Side-chain edits to a minibinder against an Enterococcus NAD(P)-binding domain-containing protein

The starting design is a 66-residue minibinder that lays its β-strands across a mostly helical face of the target, an NAD(P)-binding domain-containing protein from Enterococcus. Every structure and change in binding described here is computed, and none has been checked by measurement.

Target: MKRLAILGAAGTIGQRSRQKLLERTNRPLVLYARRATERLHEIDAARETIIDGDFLDLGRLVRALQGCQSVFLTDIHDPRATLRVIEAMKLAQVNQLISVAPEKRLCTSAALKQLADLTAPFLAPEKHQLLLQQKNRLMSYQLIVGSELAVRFVHLPSMEECMLQPGGWQEAVAEEMLAMYHCYTA

Starting design: MKIYKLDDLELEVEQYTENSLDIEIYKKGYKVAFAQVKKDGSIIKAMKLSEKTEKKLREIAKEILG

In silico complex, binder last:
Amino acid sequence: MKRLAILGAAGTIGQRSRQKLLERTNRPLVLYARRATERLHEIDAARETIIDGDFLDLGRLVRALQGCQSVFLTDIHDPRATLRVIEAMKLAQVNQLISVAPEKRLCTSAALKQLADLTAPFLAPEKHQLLLQQKNRLMSYQLIVGSELAVRFVHLPSMEECMLQPGGWQEAVAEEMLAMYHCYTA
Amino acid sequence: MKIYKLDDLELEVEQYTENSLDIEIYKKGYKVAFAQVKKDGSIIKAMKLSEKTEKKLREIAKEILG
């Protein structure tokens, strides 16, 4: 039986997705994250393989993805790392991706053009960092869109929406990621 | 890591494999694109690049990768 891989498995979205996959499928899981063996403990040792790794380690990613049906990508904050994931999926011959994506309003062609050209020398350092984080996630999104992988996106809520539902929005994202996975299996 | 300049762009280049470079592209201190350029001249890019910029990336690839 082919496995399901969760990349970023130790994060909140990753762990919520993990719980739902254990409850709603019989598939073996690969749980991949930095310091994963320190941050995770098997809920079901017969089904779960925990792998310590980051997304920049192409060789380890490829080995982790061997025999997988689908990949759940829960973190796209670094476009270089995202490109490694795309490369690893191709090398391991895994074509089905369920990925988080930036909030939907930021993924239009107009918004992408504005963010690509935006320099904001007068922003406070904290806002400058938030803008760079948004640009990085959008770069990752574009790499995935251009990758030829069979992808289904779950768009993250806006920062404002996240503040209105602390802790609940990650649960909703994980629920939607499960729904997107079932679209492959339907 | 090598730094190249093209007009108002700063190109931070790091060799990724024997046949590829990772390139972070900055304008006025802001990251505006990411690209990977291969020895064969193919380019994977996150943001749209001008033809002038793509030409420069290929020249850098020839210089570093042979």
């Amino acid at each position: 039986m082919k496995r399901l891989a969760i990349l970023g498995a130790a994060g909140t979205i990753g762990q919520r997705s993990r719980q739902k996959l254990l409850e709603r499928t019989n598939r073996p899981l690969v749980l991949y994250a930095r310091r994963a063996t320190e941050r995770l403990h098997e809920i079901d040792a017969a089904r779960e393989t925990i792998i310590d790794g980051d997304f920049l380690d192409l060789g380890r990613l490829v080995r982790a993805l061997q025999g997988c049906q689908s990949v759940f990508l829960t973190d796209i904050h670094d476009p270089r790392a995202t490109l490694r994931v795309i490369e690893a999926m191709k090398l391991a011959q895994v074509n089905q991706l369920i990925s988080v994506a930036p909030e939907k309003r930021l993924c239009t062609s107009a918004a992408l053009k504005q963010l690509a050209d935006l320099t904001a020398p007068f922003l406070a350092p904290e806002k400058h960092q938030l803008l760079l984080q948004q640009k990085n996630r959008l770069m990752s999104y574009q790499l995935i869109v251009g990758s030829e992988l069979a992808v289904r996106f779950v768009h993250l809520p806006s920062m404002e929406e996240c503040m209105l539902q602390p802790g609940g929005w990650q649960e909703a994202v994980a629920e939607e990621m499960l729904a997107m996975y079932h679209c492959y299996t339907a | 890591m090598k730094i190249y300049k093209l007009d108002d762009l700063e190109l931070e280049v790091e060799q990724y494999t024997e046949n590829s470079l990772d390139i972070e592209i900055y304008k006025k201190g802001y990251k505006v694109a990411f690209a990977q350029v291969k020895k064969d001249g193919s380019i994977i890019k996150a943001m749209k690049l001008s033809e002038k910029t793509e030409k420069k990336l290929r020249e850098i690839a020839k210089e570093i990768l042979g």

Binder E14, D22 and E24 form salt bridges with target R80, and D22 also pairs with target R84. Binder Y16, F34, Q36 and I44 lie around target L83, R84 and E87, while binder Y30, K31, A46 and M47 meet the stretch from target T119 to L143. Each candidate is built on and compared with the template, the best design so far. Edits always refer to the binder.

(1) A46E replaces a loop alanine that rests against target M139 and L143. The candidate is predicted to bind far worse and is set aside. No reliable complex emerges, probably because a larger, charged side chain fits poorly against two nonpolar residues.

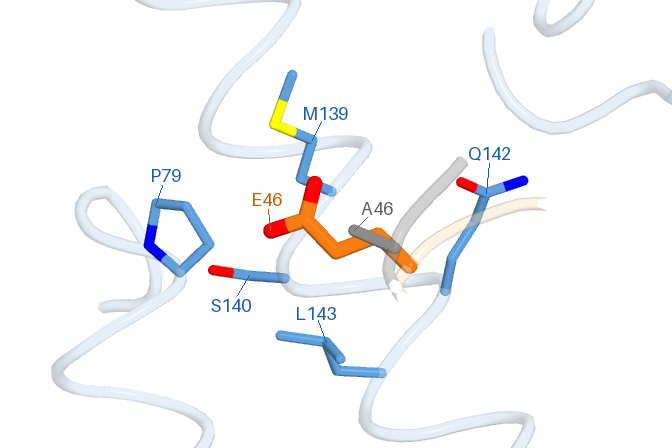
A46E laid onto the template's pose near target M139, Q142 and L143, with the old side chain gray, the new one orange and target residues blue. These views use one predicted model apiece and draw its polar contacts as dashes; the description keeps to bonds found in a majority of the models.

(2) M47K changes the next loop residue, which contacts target M139 and Q142. A much weaker binder is expected, and the template stays. The model cannot place this candidate with confidence. Lysine is as flexible as methionine, but its charged tip is likely a poor partner for target M139.

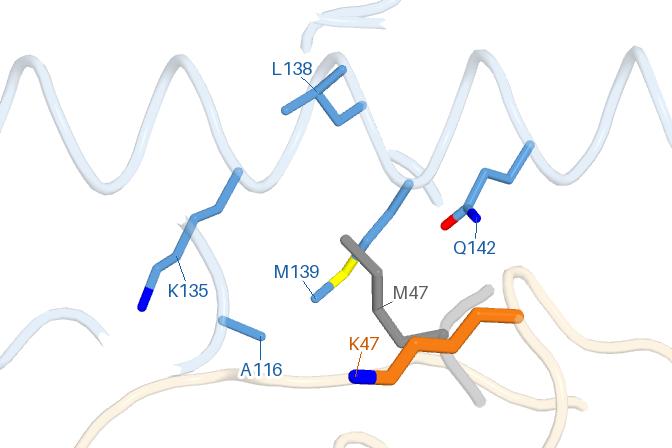
M47K with target K135, L138, M139 and Q142.

(3) Y30N removes a strand 4 tyrosine that lies against target T119 and H128 and hydrogen-bonds to H128 and the A120 backbone. Predicted binding is about the same, so the edit is not kept. Asparagine only grazes target T119, A120, P121 and H128, which suggests that the tyrosine's contacts bring little net benefit.

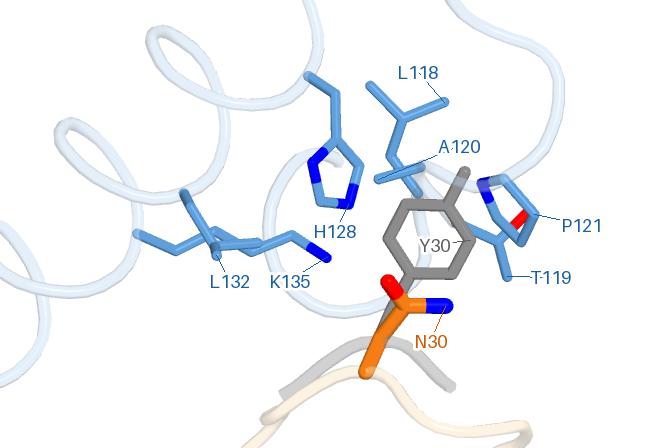
Y30N with target T119, A120, P121 and H128.

(4) Y16H alters a strand 2 residue that packs against target L58 and R84 and hydrogen-bonds to E87. The edit is predicted to improve binding, and this candidate becomes the template. Histidine gives up target L58 but keeps the other contacts and adds a hydrogen bond to R84. Its ring can both donate and accept hydrogen bonds, which may suit the oppositely charged target pair R84 and E87. Elsewhere, binder K31 loses its hydrogen bond to target N136.

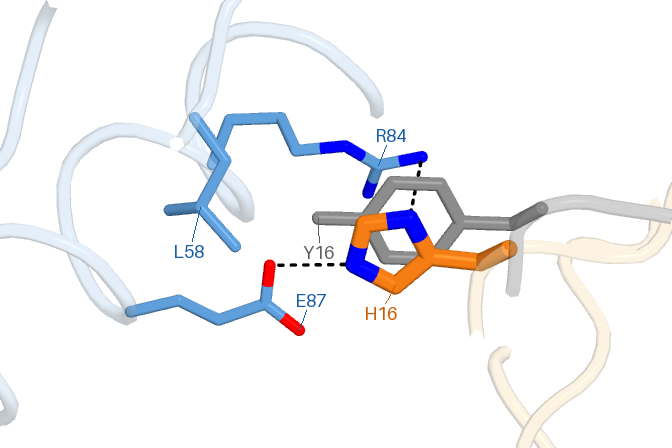
Y16H with target L58, R84 and E87.

(5) V32I enlarges a strand 4 valine that only brushes target K135 and M139. Binding is predicted to be essentially unchanged, and the template is retained. Isoleucine makes the same faint contacts, so the extra carbon apparently finds little to fill. Binder Y30 also slips off target A120.

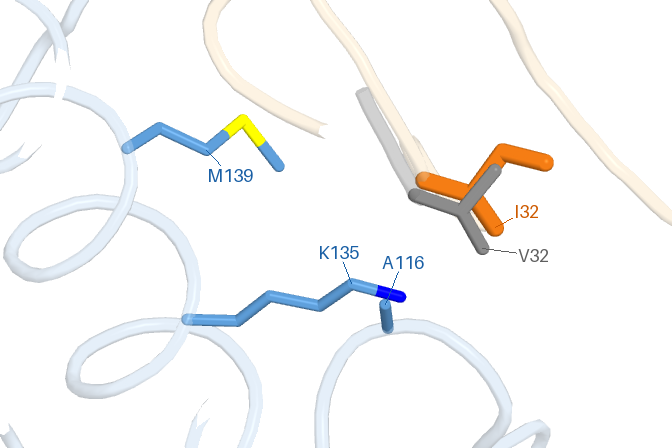
V32I with target A116, K135 and M139.

(6) Y30M/V32I/Q36M edits strand 4 in three places. In the template, Y30 lies against target A120, H128 and L132, V32 skims target K135 and M139, and Q36 contacts target L83 and hydrogen-bonds to E87. The candidate is expected to be a much stronger binder, and all three edits join Y16H in the template. M30 packs against target T119, H128, L131, L132 and K135, and I32 remains peripheral. M36 stays on target L83 without the hydrogen bond, while binder K31 settles against target L132 and regains its bond to N136. Flexible, nonpolar methionines plausibly suit these leucine-bearing surfaces. V32I alone was neutral, but the gain cannot be assigned to any one edit.

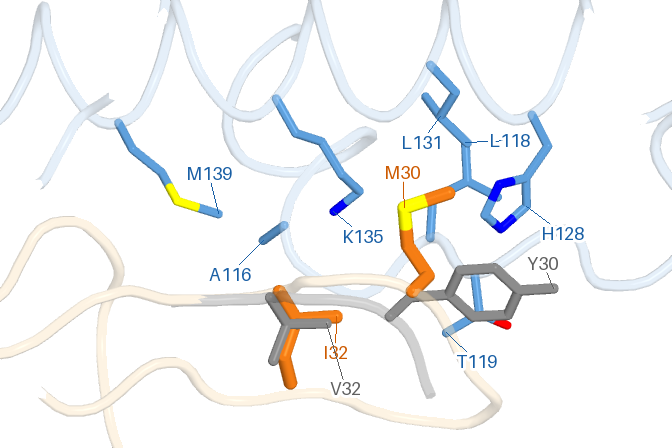
Y30M and V32I with target T119, H128, L131, K135 and M139.

(7) E24D/K27R/K45Q changes a salt-bridge partner of target R80, a lysine resting on target T119 and a lysine with only marginal contact to target L143. Together the edits are predicted to impair binding greatly, and none is kept. D24 holds the salt bridge and Q45 stays marginal, but R27 largely withdraws from target T119. Binder K31 loses its contacts with target L132 and N136. This loosening may contribute, though the responsible edit is unclear.

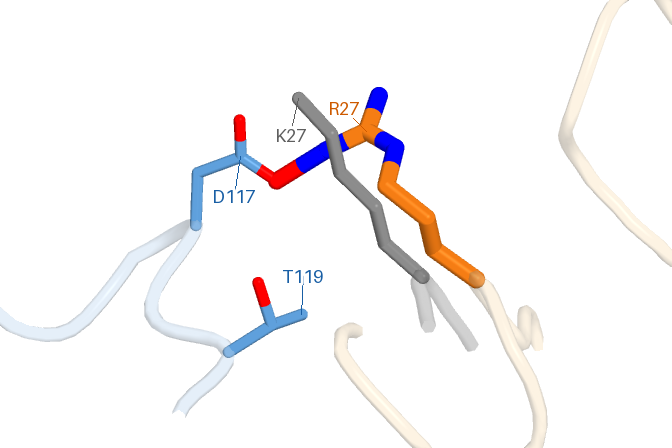
K27R with target D117 and T119.

(8) K45S shortens that same strand 5 lysine at the edge of target L143. The candidate is predicted to bind much worse and is dropped. It has no dependable pose, a result that the lysine's faint contact does not explain.

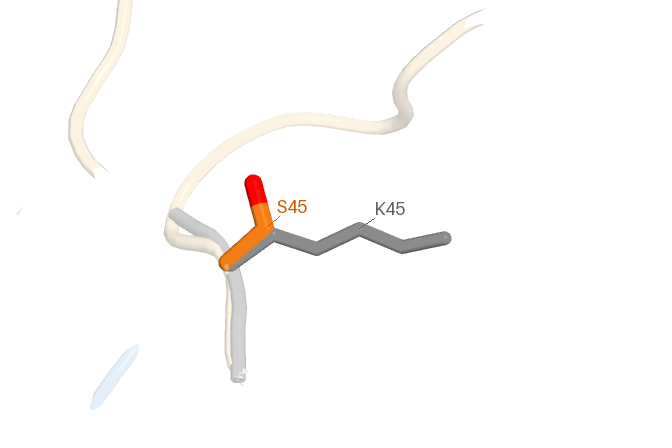
K45S laid onto the template's pose, with no target residue near enough to draw.

(9) M30Q/K31R/M47I replaces three contact residues. M30 covers the patch around target L131 and L132, K31 lies on target L132 and M139 and bonds to N136, and M47 touches target M139. The combination is expected to be a far weaker binder, leaving the template in place. The complex is too uncertain to show new contacts. Added polarity at position 30 or altered shape beside target M139 could be the cause.

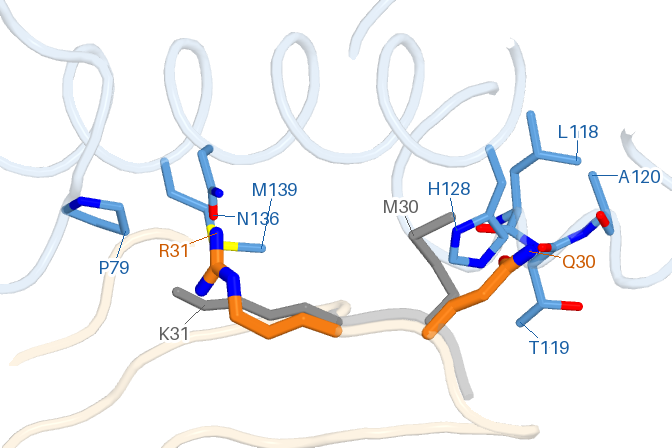
M30Q and K31R laid onto the template's pose, with target T119, H128, N136 and M139.

(10) E24D/K31E/F34K shortens an acid paired with target R80, reverses the charge of the lysine bonded to target N136, and replaces a phenylalanine packed against target P79, R80, L83 and L143. These edits are predicted to impair binding severely and are discarded. D24 keeps its salt bridge. E31 retains target M139 and makes a backbone hydrogen bond with K135, but loses L132 and N136. K34 packs only against target P79 and brings a positive charge close to R80. Binder D22, K27 and M30 also lose some packing. Repulsion and lost nonpolar contact are likely factors, although no edit is isolated.

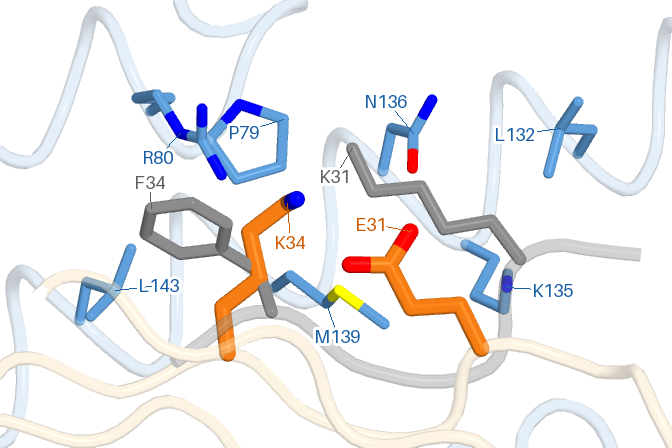
F34K and K31E with target P79, R80, K135, N136, M139 and L143.

(11) M30Q alone replaces the methionine spanning target T119, H128, L131, L132 and K135. The candidate is predicted to bind far worse, so methionine stays. Glutamine packs only against target H128, and binder K27 and K31 lose target T119 and L132, respectively. As the two side chains are similar in length, nonpolar character seems to matter. Neither tyrosine nor asparagine packed against target L131 either, which may be why they performed alike.

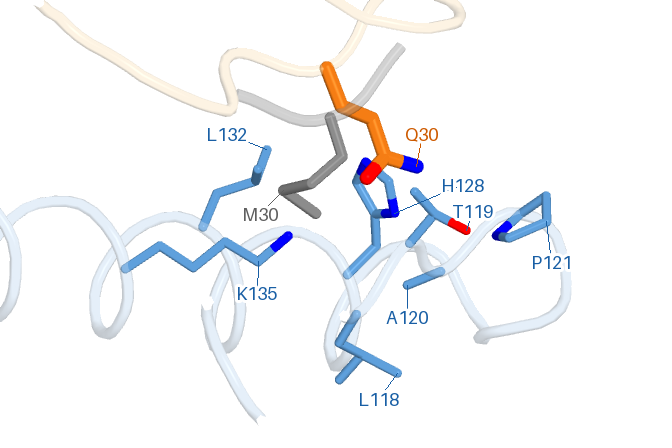
M30Q with target T119, H128, L132 and K135.

(12) M30S/I32Y/A46L changes that methionine, the isoleucine lightly touching target A116, T119, K135 and M139, and the alanine on target M139 and L143, which also makes a backbone hydrogen bond with Q142. A much weaker binder is expected, and the edits are not adopted. No credible pose is found. Serine probably cannot cover the methionine's patch, and the two larger residues may crowd the interface, but these effects cannot be separated.

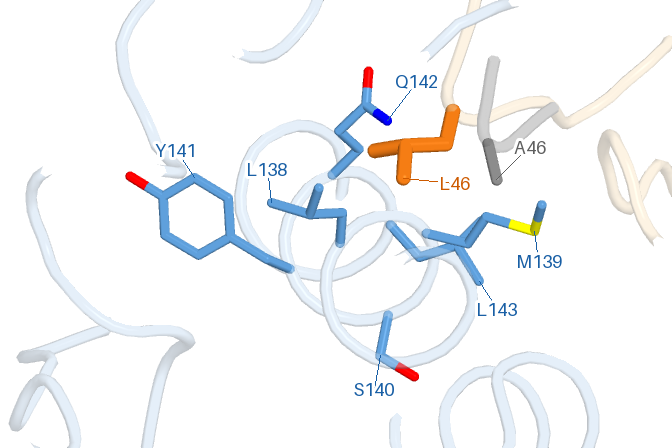
A46L laid onto the template's pose, with target M139, Q142 and L143.

(13) E14K/G29T/M47Q alters a glutamate paired with target R80, a loop glycine just reaching target H128, and the methionine on target M139. The set is predicted to impair binding sharply, and the template stands. The binder's placement is uncertain. Charge reversal beside an arginine, reduced loop flexibility and a polar group against target M139 are all possible causes.

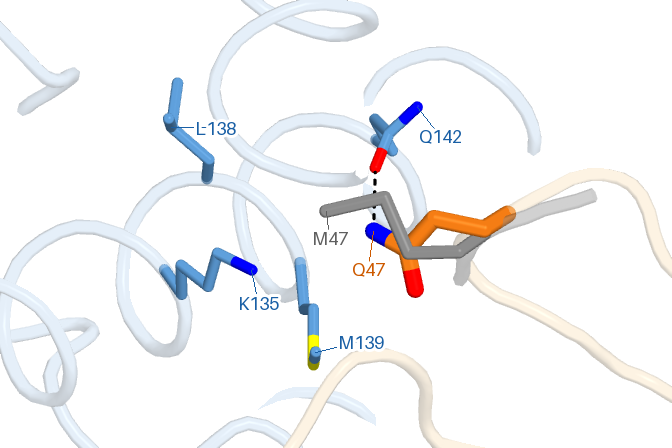
M47Q with target K135, L138, M139 and Q142.

(14) D22Y replaces a strand 3 aspartate that packs against target R80 and forms salt bridges with both R80 and R84. The candidate is predicted to bind far worse and is not kept. It yields no trustworthy complex, plausibly because a bulky, neutral ring cannot balance the two arginines.

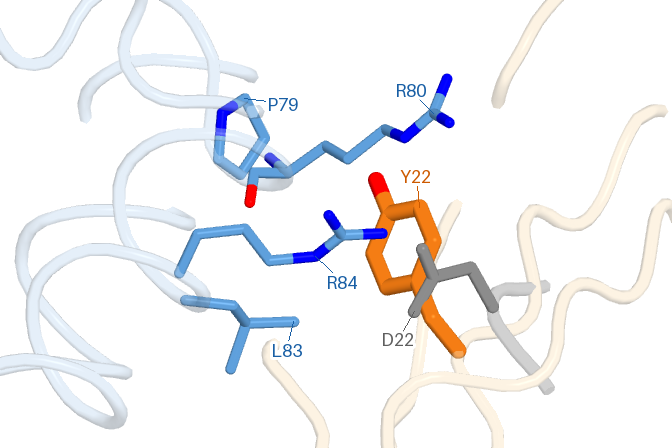
D22Y with target P79, R80, L83 and R84.

(15) K31F substitutes the lysine that lies along target L132 and M139 and hydrogen-bonds to N136. This candidate is expected to be a far weaker binder, so lysine remains. Its pose cannot be established. Phenylalanine is nonpolar, but it presumably lacks the reach and polar tip needed to engage all three target residues.

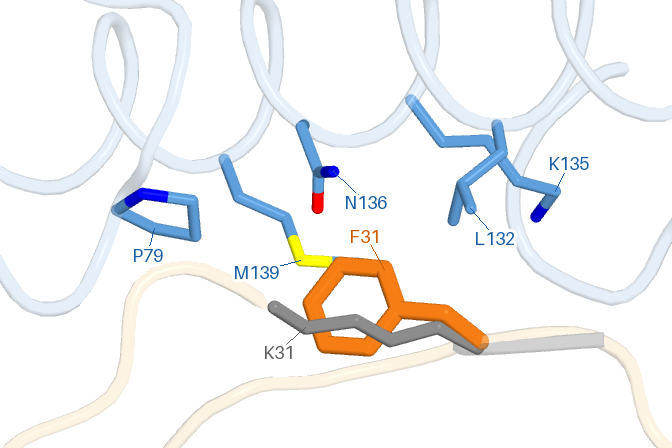
K31F laid onto the template's pose, with target L132, N136 and M139.

The best design overall is candidate 6, which carries Y16H/Y30M/V32I/Q36M. It is predicted to bind far better than the starting design, and its interface is modelled with confidence.

Final design: MKIYKLDDLELEVEQHTENSLDIEIYKKGMKIAFAMVKKDGSIIKAMKLSEKTEKKLREIAKEILG

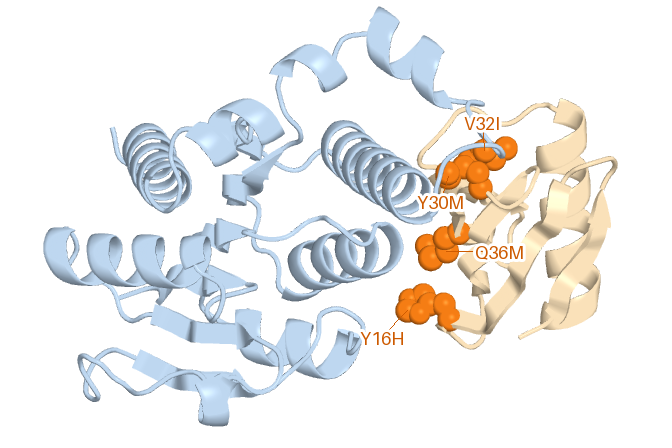
The final complex, with the target pale blue, the binder pale orange and the side chains that differ from the start as orange spheres.

The predictions favor a binder that combines acidic and nonpolar surfaces. Binder E14, D22 and E24 supply negative charge to target R80, with the clearest evidence for D22, which also reaches R84. Histidine at binder position 16 suits target R84 and E87. Methionine at position 30 covers the patch around target L131 and L132, and lysine at 31 combines packing with a hydrogen bond to target N136. Binder F34 and M36 cover target L83, though neither was tested alone, while the small A46 and nonpolar M47 fit against target M139. The predictions disfavor charge at binder positions 46 and 47, glutamine in place of M30, and the aromatic replacements tried at 22 and 31. They also argue, less directly, against positive charge near target R80, and they favor keeping binder K45 despite its slight contact.